Mutating a minibinder against the Marinimicrobia ApaG protein

The target is the Co2+/Mg2+ efflux protein ApaG from a Marinimicrobia bacterium.

Target sequence: MNKLDKINISCKSSYLEQRSDKSKHLYFFVYNIQILNESVKAYQLLSRYWEITDSNQNKQIIKGDGVVGEQPIIEPKQKFSYNSFCPLKTQFGTMKGYYIFRENSSGDEYKVKIPEFVLTVPNSIN

Starting minibinder sequence: MTKFERENRLFKRLRDAYLTAKSEEGRRAAGRQISRLVSKTKNPEVKDMFFDLVTALIDAGATGMNLRDLGY

The predicted pose of the binder on its target:
């Protein structure tokens, strides 16, 4: 559960076929994160935590400062969006985690949950 | 020199700094600069070089934590 209800995070992903190689068990995905600050206060994205799980139940934990080389300050009612990538060894996996935000007026820090999303190769035929 | 040609030269300098860094701090700083360039660019050559770099690192055994400052 998010501790800060006014930060809304949405996620989408897609398969990057041209960079993937089934013979090497390398499946590239790209993902887009959109963060909307619906509050009246500015928040700075300080860090990310990801739990990435593949189809073989292997987990990777990623902890890093910021996102895409930035620690953006998201002003009231503003949106920040970014794209990144995730290589997997399997055709299906999931990502979930959280961001740490700092409320700039107080210095208080908040953990904001990132909704879990799927990374999948779109080969299903009905 | 065009904007894309300047970006190509910048990427190559940052890639070299990343691969030859003598400290973890230096490597991570170069990685963040690469990530920032790649996230903002519309230059297909920079994107191609970036994914070539990531693929080469994975082929050499890099994991997610090794790649975190490239945007993973």
């Amino acid at each position: 559960m998010n501790k800060l209800d006014k930060i809304n995070i949405s996620c989408k992903s897609s398969y990057l076929e041209q960079r993937s190689d089934k013979s090497k068990h390398l499946y590239f995905f790209v993902y887009n994160i959109q963060i909307l600050n619906e509050s009246v206060k500015a928040y700075q994205l300080l860090s990310r935590y990801w739990e990435i799980t593949d189809s073989n139940q292997n987990k990777q934990i990623i902890k890093g400062d910021g996102v895409v080389g930035e620690q953006p300050i998201i002003e009231p009612k503003q949106k920040f969006s970014y794209n990144s990538f995730c290589p997997l060894k399997t055709q299906f996996g999931t990502m979930k985690g959280y961001y740490i935000f700092r409320e700039n007026s107080s210095g208080d820090e908040y953990k904001v949950k990132i909704p879990e999303f799927v990374l999948t190769v779109p080969n299903s035929i009905n | 020199m065009t904007k894309f040609e300047r970006e190509n030269r910048l990427f190559k300098r940052l890639r070299d700094a990343y691969l030859t860094a003598k400290s973890e701090e230096g490597r991570r700083a170069a990685g963040r600069q690469i990530s920032r360039l790649v996230s903002k660019t519309k230059n297909p050559e920079v994107k191609d070089m970036f994914f070539d770099l990531v693929t080469a690192l994975i082929d050499a055994g890099a994991t997610g934590m090794n790649l975190r400052d490239l945007g993973y």

All structures and binding effects here are model predictions, and none is an experimental finding.

1. The first variant was R32G, in helix 2 of the binder, where the arginine rested against G69 in a target loop. Relative to the starting design, the mutation seemed to leave predicted complex formation about the same. The glycine only grazed target V68 and G69, while binder R68 picked up contact with target I62 and a hydrogen bond to the backbone of K63. The arginine side chain probably contributed little, and the starting sequence remained the working design.

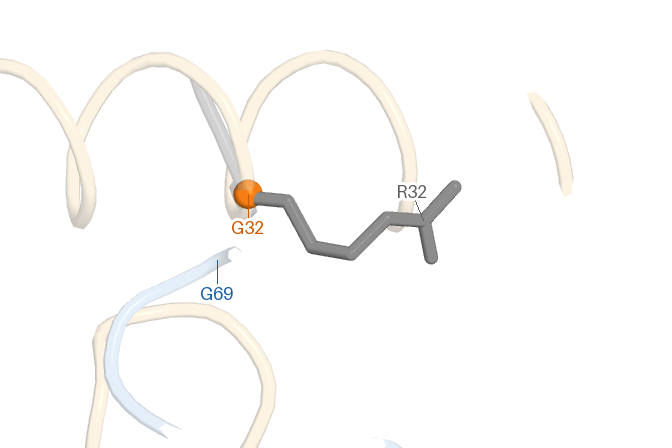
R32G near target G69, with the old side chain in gray, the new one in orange and the target's residues in blue. These views use one predicted model apiece and draw its polar contacts as dashes; the discussion ignores those that don't recur across predictions.

2. F50Q changed a phenylalanine in binder helix 3 that lay against F85, on a target strand. From what the model said, it likely diminished binding by a large margin. The variant could not be placed on the target with any confidence, so there were no new contacts to read. Two phenylalanines can bury a good deal of nonpolar surface between them, and a flexible, polar glutamine was presumably a poor substitute.

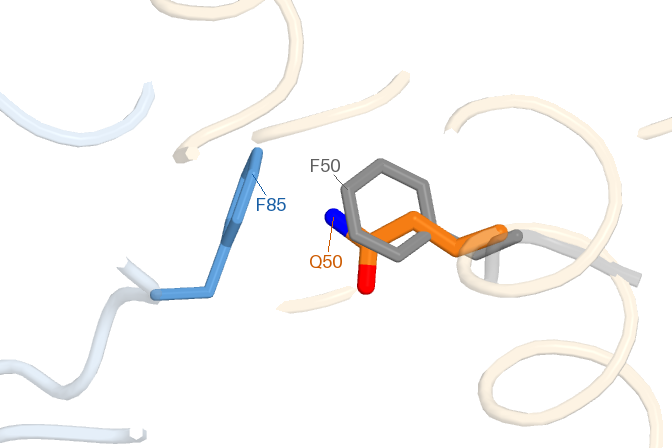
F50Q and target F85, with the variant overlaid on the earlier design's pose.

3. K40R replaced the helix 2 lysine that formed a salt bridge with E70 in the target loop. The predicted interface was far worse than that of the working design, and no reliable binding mode emerged. Arginine keeps the positive charge, so the contacts did not explain this. Its bulkier, flatter tip may have fitted badly, but that is a guess.

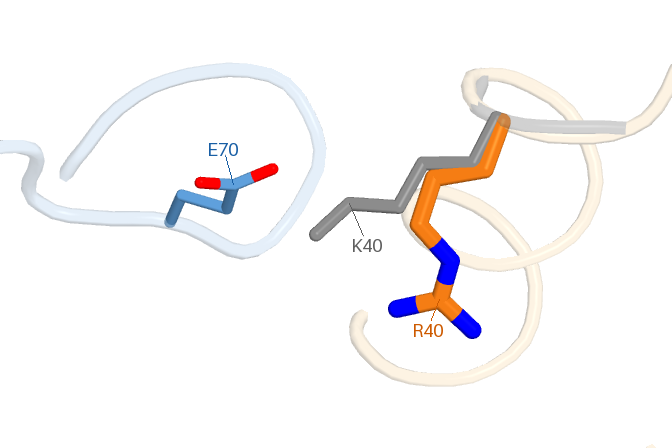
K40R and target E70, with the variant superimposed on the earlier design's pose.

4. F51E altered a helix 3 phenylalanine that nestled among target L16, R19, F28 and F85. After the mutation, the predicted affinity was much lower, and the model no longer settled on a complex. Glutamate could in principle pair with target R19, but the other three neighbors are hydrophobic. Losing the ring and putting a charge among them probably cost far more than such a pairing could return.

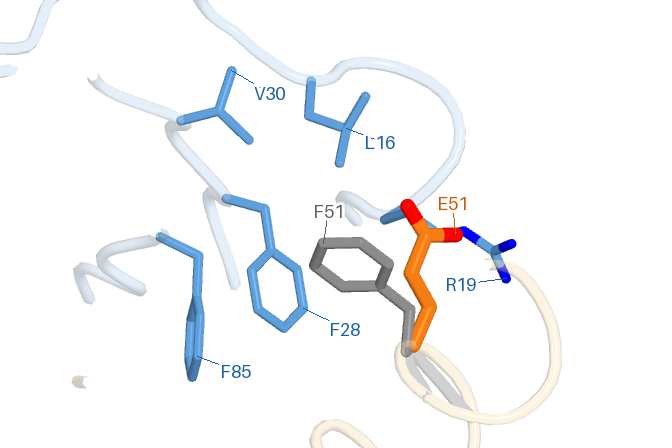
F51E modelled on the earlier design's pose, with target L16, R19, F28, V30 and F85.

5. G64S added a small side chain in binder helix 4, where the glycine's backbone hydrogen-bonded to Q60 on a target strand. In silico, the variant's affinity improved over the working design. The serine also hydrogen-bonded to Q60, and binder L70 came into contact with target F85. Serine offers a hydroxyl to a polar neighbor and restricts the backbone more than glycine does, which may have steadied this end of the binder. G64S was carried into the working design.

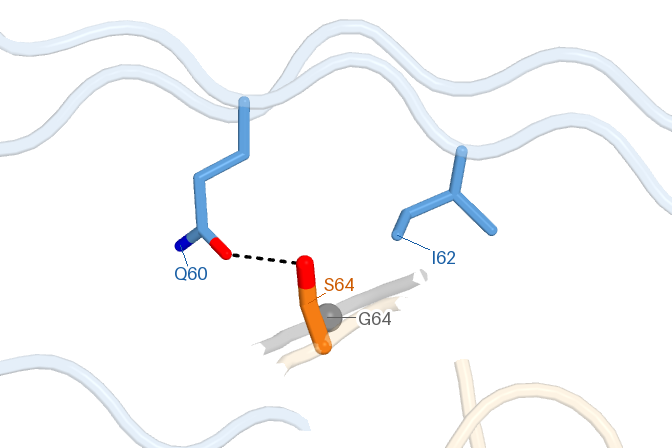
G64S beside target Q60 and I62.

6. F51V returned to the helix 3 ring surrounded by target L16, R19, F28 and F85. It left the binder's predicted hold on the target far looser than the working design's, with no trustworthy docked arrangement. Valine is nonpolar, so the trouble with glutamate was unlikely to have been charge alone. The site appeared to need a side chain large enough to reach across these neighbors.

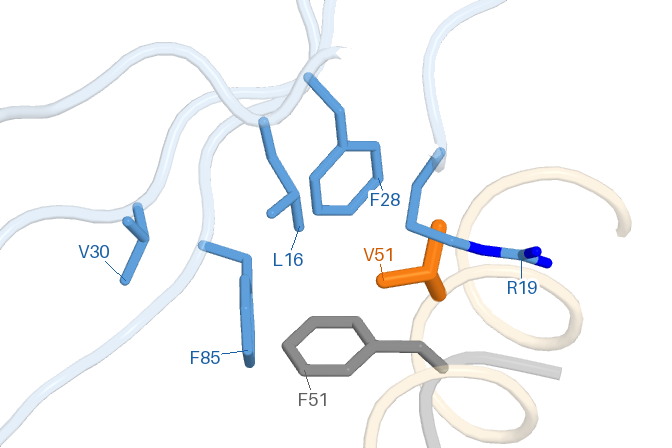
F51V among target L16, R19, F28, V30 and F85.

7. D59Q swapped out the helix 3 aspartate that made a salt bridge with K24, in a target helix. Relative to the working design, it seemed to strongly disfavor complex formation in the model, which found no convincing placement. Glutamine can hydrogen-bond to a lysine but has no charge to attract it. The ion pair may therefore have helped to position helix 3.

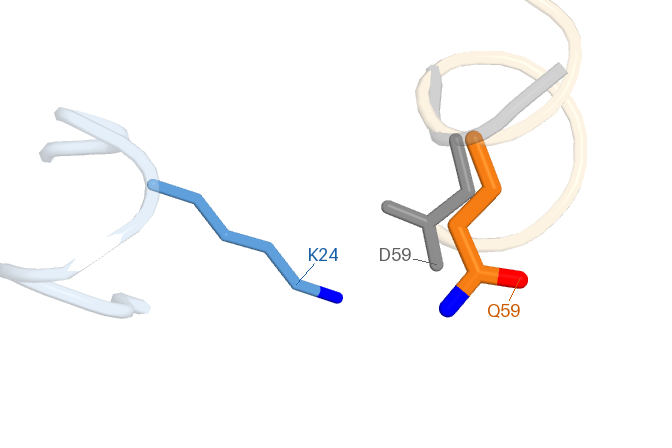
D59Q and target K24, with the variant overlaid on the earlier design's pose.

8. S35G removed the helix 2 serine side chain that sat against V68 in the target loop. According to the model, this likely diminished binding, and the mutation was not kept. The glycine made only a glancing contact with V68. Even a small side chain can fill a useful gap, and glycine tends to destabilize helices, so either effect could have contributed.

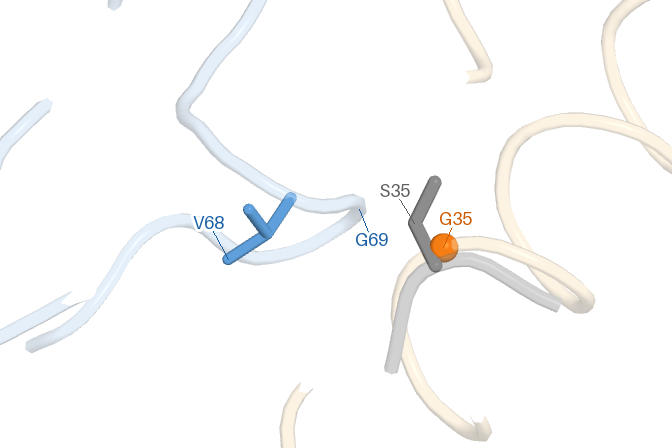
S35G next to target V68 and G69.

9. R36N changed another helix 2 residue facing that loop. The arginine touched target G69 and E70 and hydrogen-bonded to the backbone of G69, while its own backbone bonded to that of target V68. The modelled interface came out far worse than the working design's, and the binder's position became uncertain. Asparagine is short and a relatively poor helix former, so it may have failed to reach along the loop or unsettled the helix beside it.

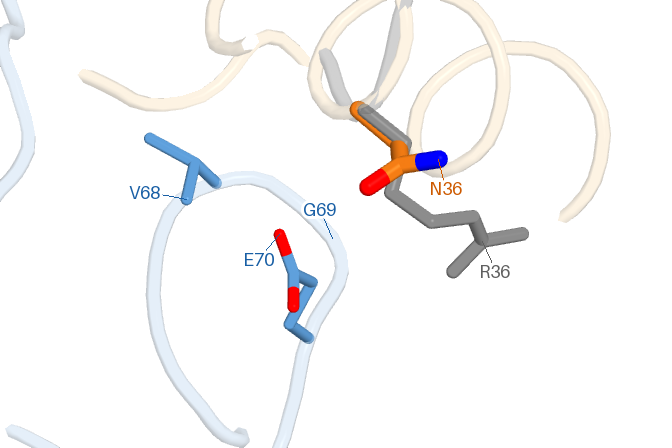
R36N superimposed on the earlier design's pose, with target V68, G69 and E70.

10. R32K revisited the helix 2 arginine that leaned on target G69. Afterward, the predicted affinity was about the same, and the working design kept its arginine. The lysine touched G69 in its place. That fitted the glycine result and suggested that nothing specific to arginine was needed here.

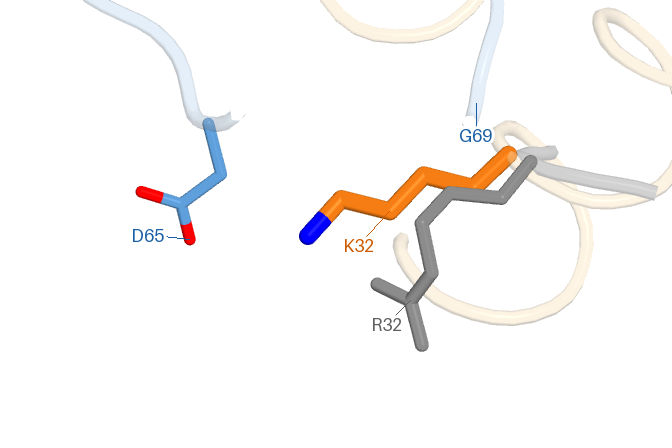
R32K near target D65 and G69.

11. F51D put aspartate in place of the helix 3 ring that contacted target L16, R19, F28 and F85. The variant's computed affinity declined steeply relative to the working design, and no dependable complex was obtained. Aspartate is both small and charged, so it likely combined the drawbacks of valine and glutamate in this mostly nonpolar patch.

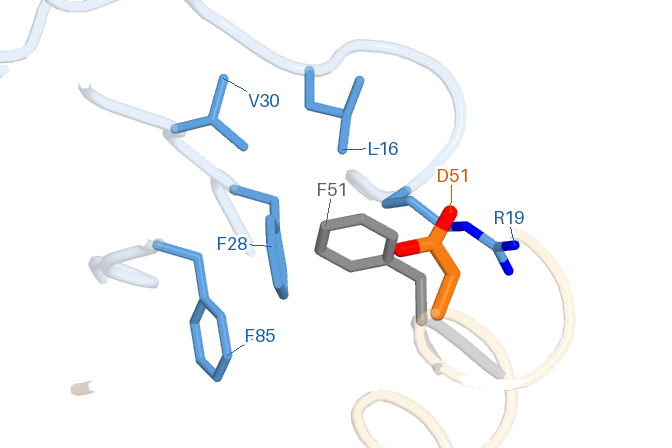
F51D modelled on the earlier design's pose, with target L16, R19, F28, V30 and F85.

12. R32M placed an uncharged side chain at the helix 2 position next to target G69. It left the predicted hold on the target roughly as it was and was not adopted. Methionine kept the contact with G69. With glycine, lysine and methionine all tolerated, neither charge nor size seemed to matter much at binder position 32.

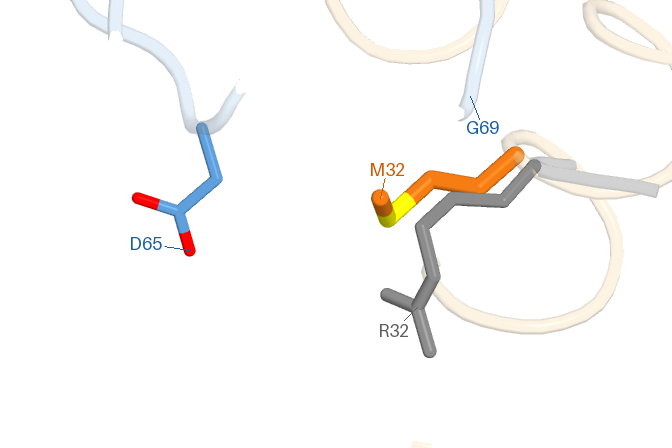
R32M near target D65 and G69.

13. F50D went back to the helix 3 phenylalanine lying against target F85. Compared with the working design, it was predicted to heavily disfavor complex formation, and the model could not dock the variant convincingly. Both neutral glutamine and charged aspartate had now fared badly here. The simplest reading was that target F85 needed a nonpolar, perhaps aromatic, partner.

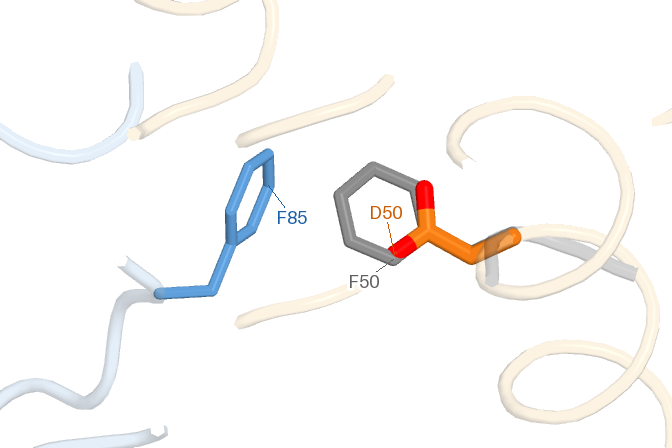
F50D and target F85, with the variant overlaid on the earlier design's pose.

14. D52P replaced a helix 3 aspartate that formed a salt bridge with target R19. By the model's account, it likely weakened binding severely, leaving no well-defined complex. Proline removed the charge, but it also lacks the backbone NH that a helix relies on. A distortion right beside binder F50 and F51 was a plausible cause, so this result did not show that the salt bridge itself mattered.

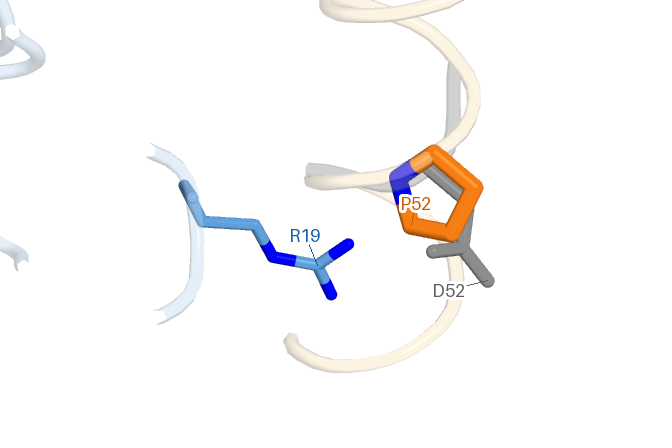
D52P and target R19, with the variant superimposed on the earlier design's pose.

15. G71V changed the binder's C-terminal loop, where the glycine's backbone hydrogen-bonded to target R48 in the working design. The predicted interface was better than that of the working design. The valine settled against target F85 and P87, binder T55 met target L26, and binder S64 pressed against target Q60. Meanwhile, binder D48 lost a backbone hydrogen bond to target R19, binder D52 lost its salt bridge to the same arginine, and binder V54 left target F85. The added nonpolar packing probably outweighed those losses, which also suggested that the D52 salt bridge was dispensable. G71V joined G64S in the working design.

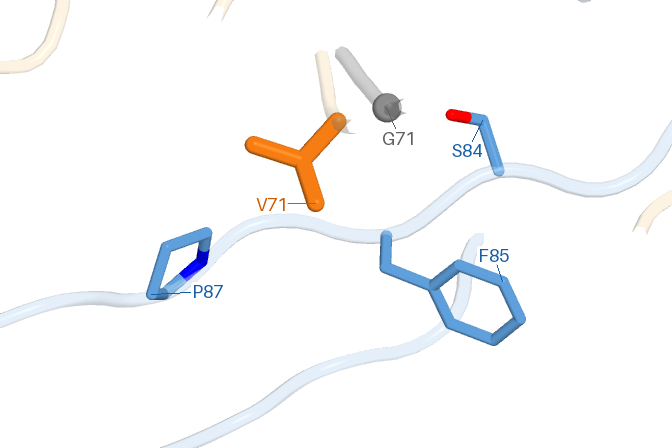
G71V beside target S84, F85 and P87.

16. V54Q altered a helix 3 valine that sat against F28, on a target strand. After this mutation, the expected affinity was much lower. The glutamine still touched F28 and binder Y72 gained a backbone hydrogen bond to target S84, but binder T55 lost contact with target L26. A longer, polar side chain against the aromatic ring probably packed poorly and may have nudged the helix. Keeping a contact did not guarantee keeping its benefit.

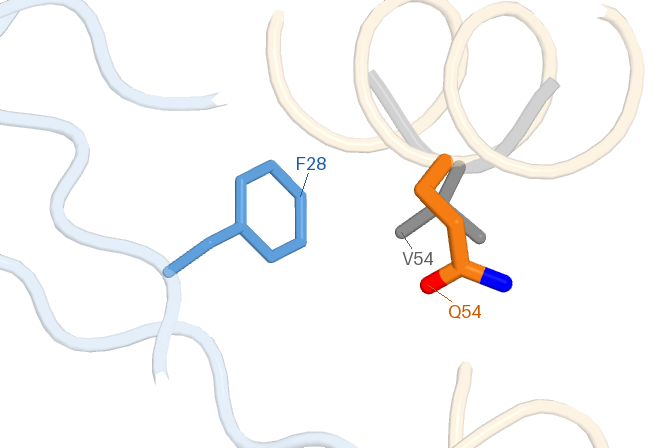
V54Q against target F28.

17. R36E reversed the charge of the helix 2 arginine, which touched target E70, hydrogen-bonded to the backbone of target G69 and shared a backbone-to-backbone bond with target V68. In silico, the variant's affinity was on par with the working design, which stayed unchanged. The glutamate kept the V68 bond and lay against E70 despite their like charges. The G69 bond disappeared, as did the salt bridge from binder K40 to E70, and the contacts did not explain why this cost so little. Glutamate is longer and more helix-friendly than asparagine, so those properties may have mattered more than charge. However, R36N was tested before G71V was added, which clouded the comparison.

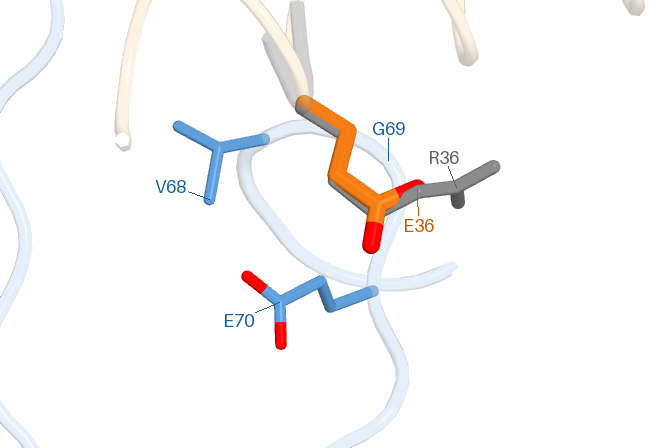
R36E beside target V68, G69 and E70.

18. I58V trimmed one carbon from a helix 3 isoleucine that touched target P87 in the working design. It left the modelled hold on the target essentially as it was and was not carried forward. The valine contacted target L26 instead, and binder D59 packed against target K24. One nonpolar contact seemed to have been traded for another of similar value.

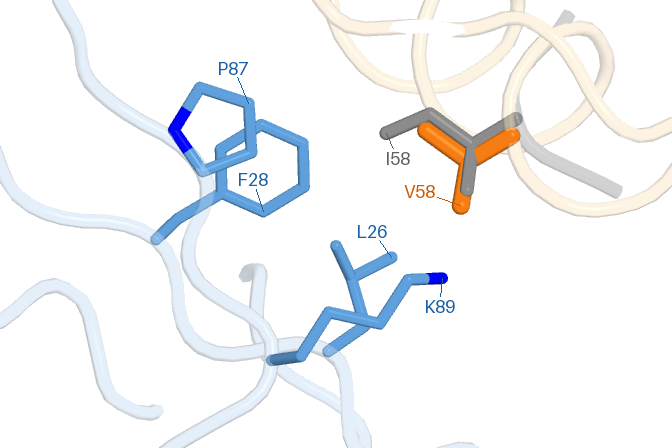
I58V among target L26, F28, P87 and K89.

The best design overall was G64S/G71V, which was predicted to bind far better than the starting design and had a confidently modelled interface.

Final sequence: MTKFERENRLFKRLRDAYLTAKSEEGRRAAGRQISRLVSKTKNPEVKDMFFDLVTALIDAGATSMNLRDLVY

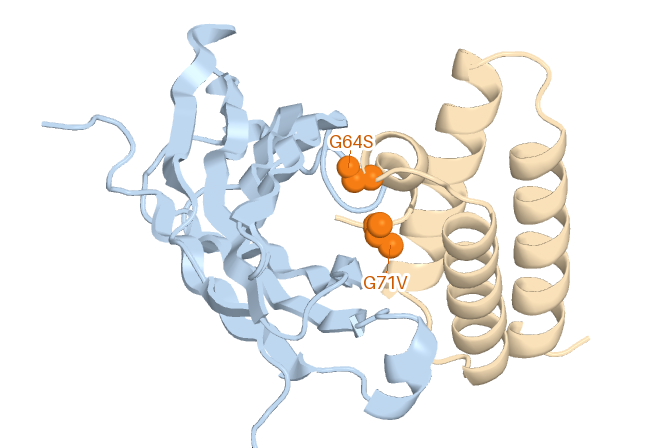
The whole final complex, with the target in pale blue, the binder in pale orange and the side chains that differ from the start as orange spheres.

For this target, the predictions favored nonpolar side chains on binder helix 3, covering the patch formed by target L16, F28 and F85. That meant phenylalanines at binder positions 50 and 51, valine at 54 and either isoleucine or valine at 58. Binder D59, paired with target K24, was also worth keeping. Toward the binder's C-terminus, they favored serine at 64 for target Q60 and valine at 71 for target F85 and P87. Binder Y72 lay against target I52, I62, C86 and P87, but it was never mutated, so its importance remained untested.

On binder helix 2, the predictions favored serine over glycine at 35, a long side chain of either charge at 36, and lysine over arginine at 40, although the salt bridge from that lysine did not appear essential. Position 32 accepted everything tried. The changes to avoid were polar or charged residues at 50, 51 and 54, a smaller side chain at 51, proline within helix 3, asparagine at 36 and neutralizing D59.